The target is the DUF2493 domain-containing protein from Siminovitchvirus.

Target sequence: MRVLCTGSRDFKNVDMVIDALLELPADSVIIHGGAKGLDKIVDIIARQLGFEVEEYKAEWKGDKREGLYRNSQMLHEGKPEYGLGFRSKLNSKGTNDMLMKMGQAGIPHKIYNDF

Starting minibinder sequence: MSPERRRGIEEAIYVKRELEVAKNAYDEWEEYAEEAREKAEESGNEEDEEIFRDRLEVLEQAQEAYERAKRKYKRAIRDLGLEDDDVDLEELLQ

In silico complex, binder last:
């Protein structure tokens, strides 16, 4: 199952990520944006669990539009079948944009709230 | 075997896997934080120091996850009337 993971740069709850990934089929492919925070936690844990990982990095730091372009790339090229959203207390435009795009594409997703 | 005991064994199996993942995550983030510490010491710049501090925060969360998983597993094994040994839980289900 192709699973897109999205979450804020300030997300740090390792337990939630472990629990979420352990529920996935063993042959899943994990797709993430290569950012700090959630994406890095997912990258490490998914690889330890033996998942295939596909990373879609934004081209340069500091351009907020690059994060949105990267989100579109994950959707259209990554072809996710399912999504996992990880939220902290701080609102995240990138995470909200990714969840909105998945919803508009009819991709089912689950949201984990660390607040 | 009673349904209650079967459910207890199944829970212990799940928690044992959770413990293994949490331990591996903790070990990995320990190395990851050490890498950042060495780089910050070498460069002396603030950007590398911030990366190190960020990785320490995640390492603390990974340590807490590992300690919590250890307590869960110890409780699950005790509830089954077993010692905290290398028990083959899968064999018990059969």

All structures and binding outcomes described here are computed predictions, not measurements.

Introducing V21M is predicted to lower binding to the target sharply. In the starting design, V21 on the binder's first helix rests against target I18 and L49. Methionine is also hydrophobic, but longer and more flexible. The variant has no reliable docked arrangement, so whether the extra length is responsible remains unclear.

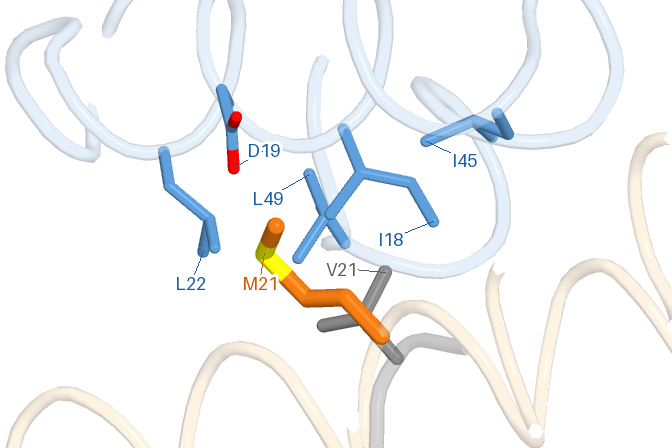
V21M overlaid on the earlier design's pose near target I18, L22, I45 and L49, with the old side chain gray, the new one orange and target residues blue. These views use one predicted model apiece and draw its polar contacts as dashes; the discussion ignores those that don't recur across predictions.

The pair A25Q/R68N is expected to underperform the best design so far by a wide margin. Binder A25 grazes target I45, while R68, on the second helix, forms a salt bridge with target D15. Glutamine brings polar bulk to a hydrophobic spot, and asparagine removes the bridging charge. Either could explain why the model finds no convincing complex.

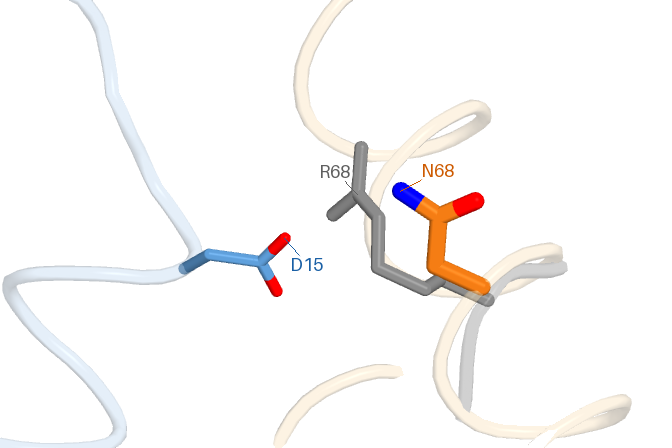
R68N overlaid on the earlier design's pose beside target D15.

The E18D variant is predicted to associate much less readily than the best design so far. Binder E18 lies against target L22, close to the like charges of target D15 and D19. Aspartate keeps that charge on a shorter chain, perhaps retaining the repulsion while giving up the packing, although the variant's placement is too uncertain to tell.

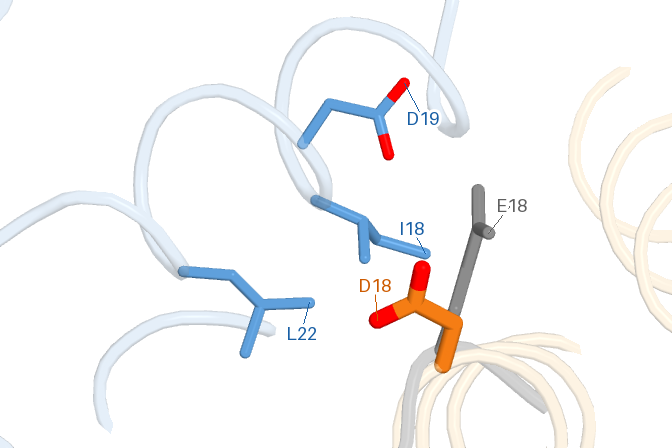
E18D with target I18, D19 and L22.

Introducing V21K is predicted to weaken binding greatly, and no dependable pose emerges. Lysine puts a charge where valine meets target I18 and L49. Burying it there would plausibly be costly, though uncharged methionine also fares badly in this design.

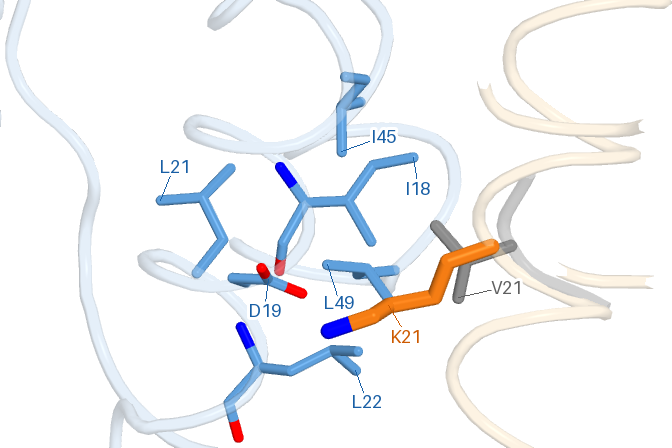
V21K overlaid on the earlier design's pose among target I18, L22, I45 and L49.

Against the best design so far, E18A/A65R falls far short in the predictions. Alanine at binder position 18 removes an awkward charge, but also most of the chain that touches target L22. Binder A65 sits against target D15, where arginine offers a complementary charge but needs much more room. With no settled complex, the two effects cannot be separated.

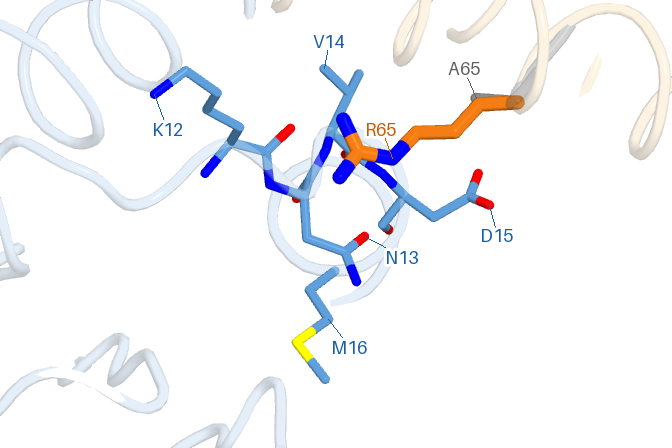
A65R overlaid on the earlier design's pose beside target K12 to M16.

The R17I variant is expected to bind far less readily than the best design so far. Binder R17 only brushes target L22 and L49. Isoleucine would seem a reasonable partner for these leucines, yet the binder loses its well-defined position. Such light contacts do not explain so large a drop.

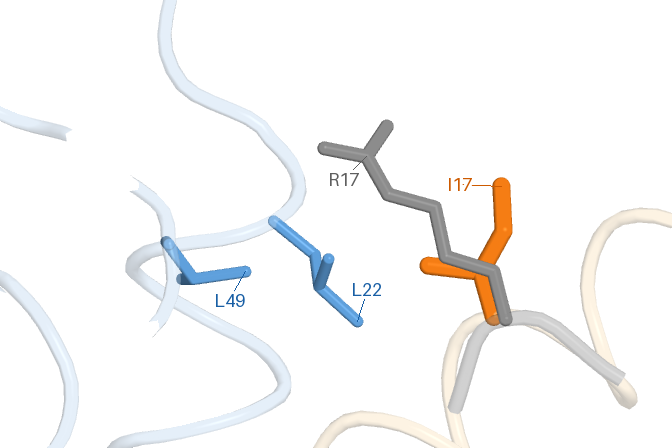
R17I overlaid on the earlier design's pose near target L22 and L49.

Introducing N24Q/E28D is predicted to lower binding. On the binder's first helix, N24 lies against target Q48 and E28 against target I44. Both mutations preserve the chemistry and alter the reach, lengthening one side chain and shortening the other. The uncertain docking that results suggests that length matters at one or both sites.

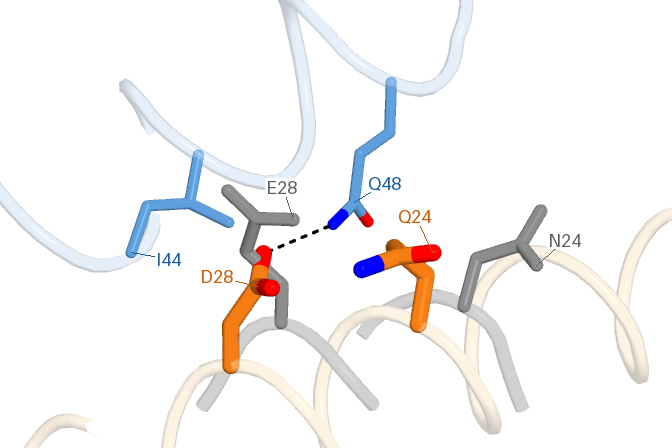
N24Q/E28D with target I44 and Q48.

V21L is computed to underperform the best design so far severely. Leucine keeps the hydrophobic character that suits target I18 and L49, but branches farther from the backbone than valine, and the model cannot place the variant with confidence. Every replacement tried here is longer than valine, which may mean that this version of the interface has little room to adjust.

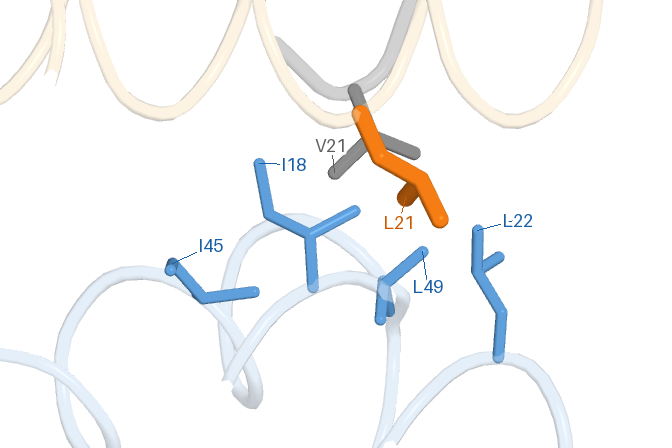
V21L overlaid on the earlier design's pose among target I18, L22, I45 and L49.

The A25E/V58I variant is predicted to associate much less readily than the best design so far, with no reliable binding arrangement. Glutamate at binder position 25 brings a charge toward target I45. Isoleucine enlarges binder V58, which already fits against target K12 and I41. Charge burial and crowding are both possible causes.

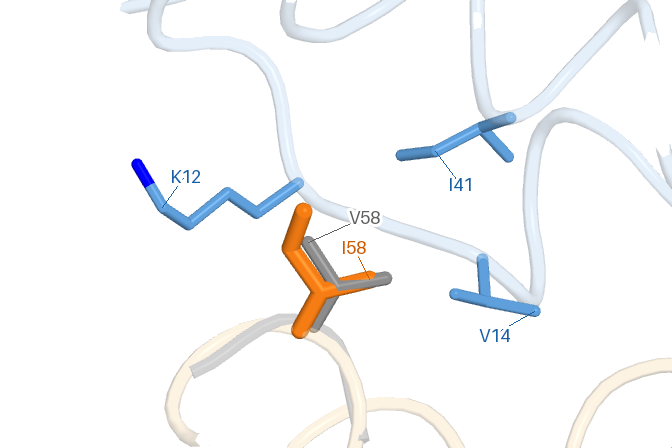
V58I overlaid on the earlier design's pose near target K12, V14 and I41.

Introducing A22L is predicted to leave binding essentially intact. Binder A22 just reaches target I18, and leucine makes fuller contact with it. However, neighboring binder V21 loses its own contact with I18, so the packing seems to be traded between residues. The mutation is not kept.

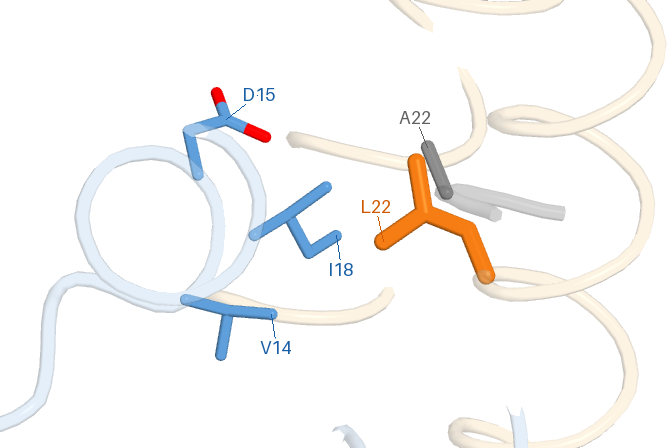
A22L with target V14, D15 and I18.

Compared with the best design so far, D54L is expected to do worse. D54, on the binder's second helix, makes only glancing contact with target K12. The variant's pose is uncertain, but removing a negative charge near this lysine could cost an attraction that acts even without close contact.

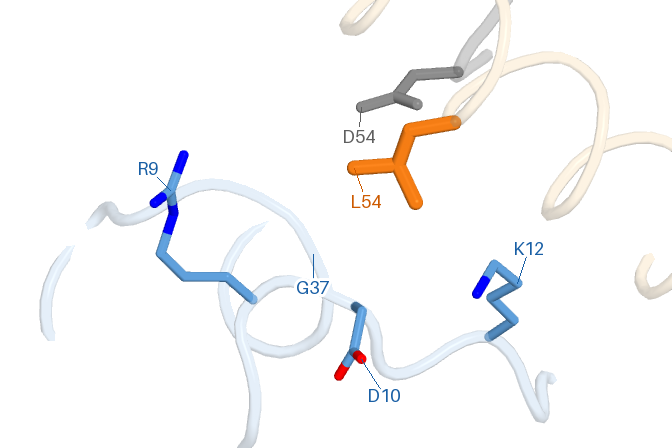
D54L with target R9, D10, K12 and G37.

The Y14R/A65R variant is predicted to bind far less readily than the best design so far. Binder Y14 skims target D19 and binder A65 touches target D15, so both arginines could in principle find acidic partners. Even so, no credible complex forms. A65R has now appeared in two poor variants, which makes crowding there a suspect, though it has not been tested alone.

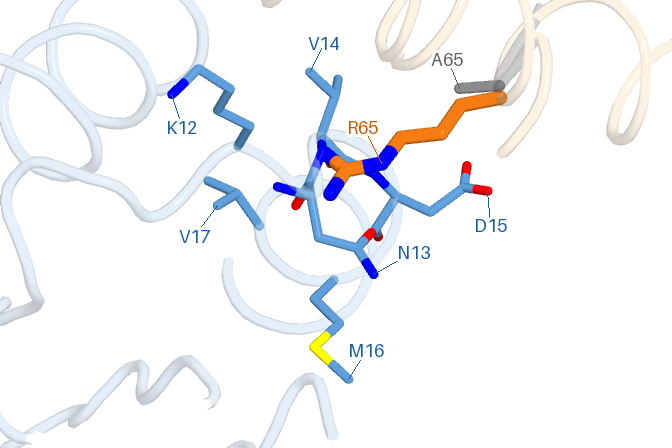
A65R overlaid on the earlier design's pose beside target K12 to V17.

Introducing Y14S is expected to leave binding about where it is. The binder's tyrosine has only a marginal contact with target D19, and serine makes no lasting contact at all. The ring appears to contribute little. The starting sequence remains the best design so far.

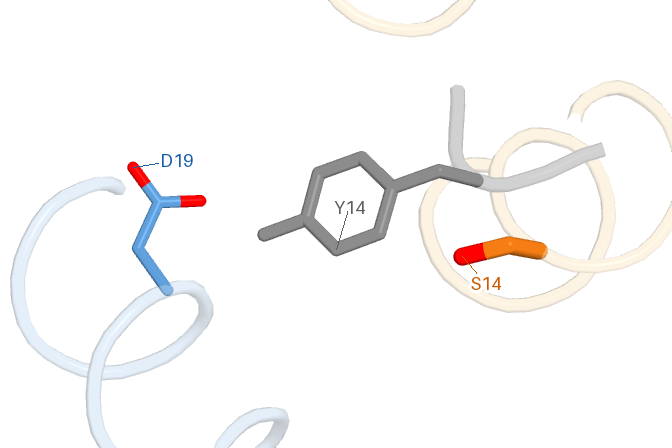
Y14S with target D19.

I51D is predicted to outperform the best design so far by a wide margin. I51, on the binder's second helix, has no persistent contact with the target, whereas aspartate forms a salt bridge with K36 in a target loop. Binder E18 also no longer sits close to the like charge of target D15. The gain probably comes from giving the lysine a charged partner where an isoleucine offered none. I51D is carried forward.

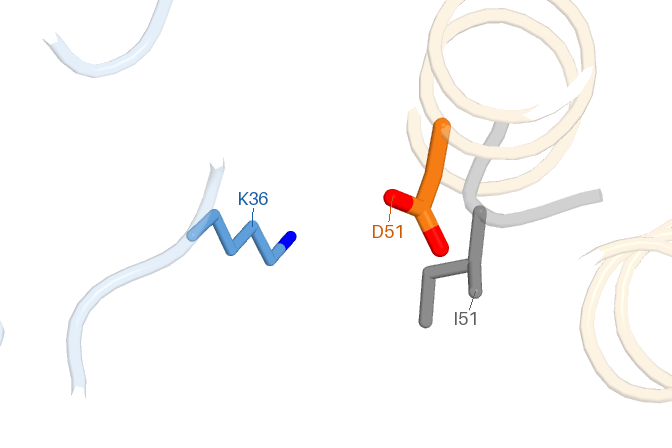
I51D with target K36.

The A25D/D54L variant is predicted to associate far less readily than the best design so far, now the I51D design, and loses its defined pose. Aspartate replaces a binder alanine that lightly touches target I44 and I45, while leucine again removes the charge near target K12. D54L was already unfavorable alone. Every polar replacement of A25 has fared poorly, but always alongside another mutation.

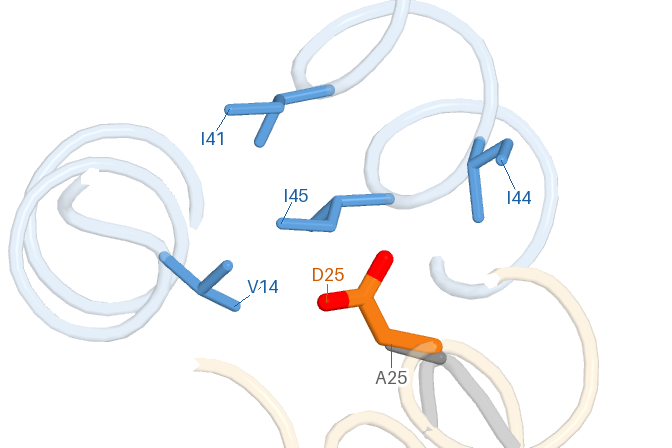
A25D overlaid on the earlier design's pose among target V14, I41, I44 and I45.

Introducing W29F is predicted to raise binding. W29, on the binder's first helix, lies against target K40, I41 and I44. Phenylalanine keeps I41 and I44 and exchanges K40 for V14, suggesting that the smaller, wholly nonpolar ring settles better into this hydrophobic patch. The gain comes even though binder V21 loses contact with target I18 and binder E18 returns to the vicinity of target D15. W29F joins I51D.

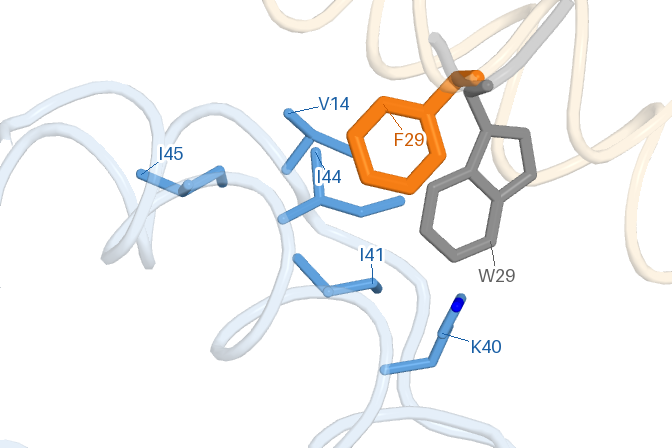
W29F with target V14, K40, I41, I44 and I45.

Q61N roughly matches the best design so far in the predictions. On the binder's second helix, glutamine and asparagine both rest against target K12 and V14. Shortening the amide side chain apparently costs nothing and adds nothing, and the mutation is not kept.

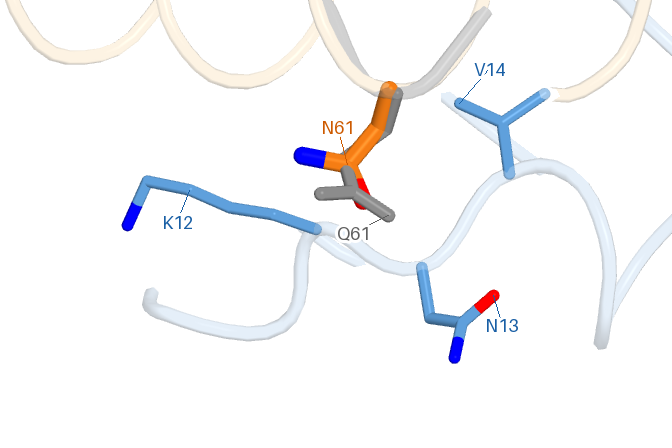
Q61N with target K12, N13 and V14.

The F29I variant is expected to associate about as readily as the best design so far. Isoleucine retains the contact with target I44 but gives up V14 and I41, while binder V21 regains target I18. These changes may offset each other, and an aromatic ring does not seem essential here. F29 stays.

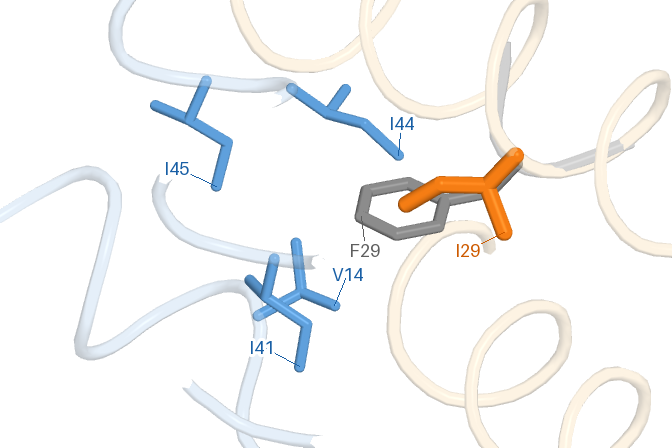
F29I with target V14, I41, I44 and I45.

Introducing V21M/Q61S is predicted to raise binding, and both mutations are kept. Binder V21 touches target L49, whereas methionine extends across I18, Q48 and L49. Serine at binder position 61 gives up glutamine's packing against target K12, keeps it with V14, and hydrogen bonds to the backbone of both. A short hydroxyl side chain is well suited to approaching a main chain closely.

Elsewhere, binder F29 gains contact with target I45, binder D54 forms a salt bridge with target K12, and binder E18 is no longer close to target D15 and D19. A hydrogen bond from binder R17 to the backbone of target L49 is lost. V21M alone was strongly unfavorable in the starting design, so its effect appears to depend on the surrounding mutations. Neither it nor Q61S can be credited separately.

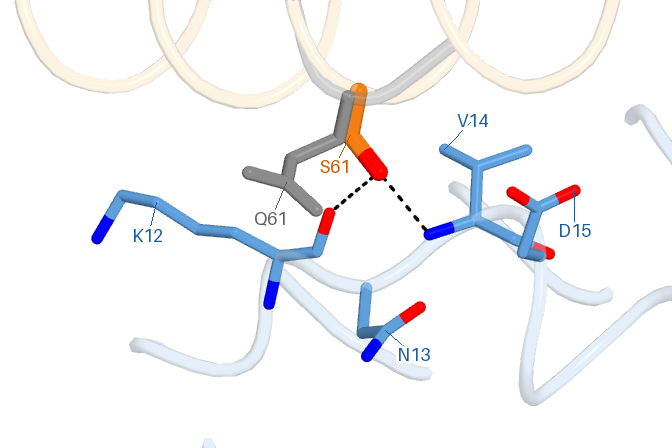
Q61S with target K12, N13, V14 and D15.

The best design overall carries V21M/W29F/I51D/Q61S. It has a confidently modelled interface and is predicted to bind far better than the starting design.

Final sequence: MSPERRRGIEEAIYVKRELEMAKNAYDEFEEYAEEAREKAEESGNEEDEEDFRDRLEVLESAQEAYERAKRKYKRAIRDLGLEDDDVDLEELLQ

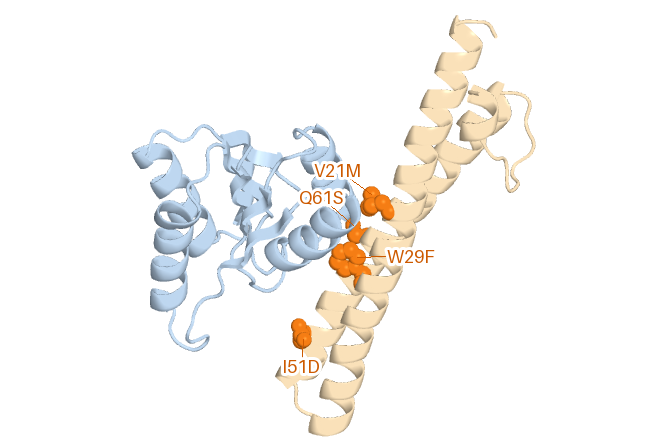
The whole final complex, with the target pale blue, the binder pale orange and the side chains that differ from the start as orange spheres.

The predictions favor a binder that covers the target's hydrophobic helical surface with nonpolar side chains of well-matched size. Target V14, I41, I44 and I45 take phenylalanine at binder position 29, where isoleucine does about as well and tryptophan less well. Binder V58 and A62 add packing against target I41 and V14, respectively. Target I18 and L49 call for a hydrophobic residue at binder position 21, with methionine favored only in the company of the other final mutations. Binder E18, E28 and Y32 lie against target L22, I44 and K40, respectively, and E28 also hydrogen bonds to target Q48.

Around this core, the predictions favor complementary charges. Aspartate at binder position 51, facing target K36, gives the largest predicted gain from a single mutation. Binder D54 pairs with target K12, and binder R68 with target D15 and D19. A small polar residue at binder position 61 can bond to the target backbone at K12 and V14.

The predictions disfavor a leucine in place of binder D54, a shorter acid at position 18, isoleucine at 17, and lysine or leucine at 21, the last two tested only in the starting design. Larger polar residues at binder position 25 and arginine at 65 also look risky, although that evidence comes only from paired mutations.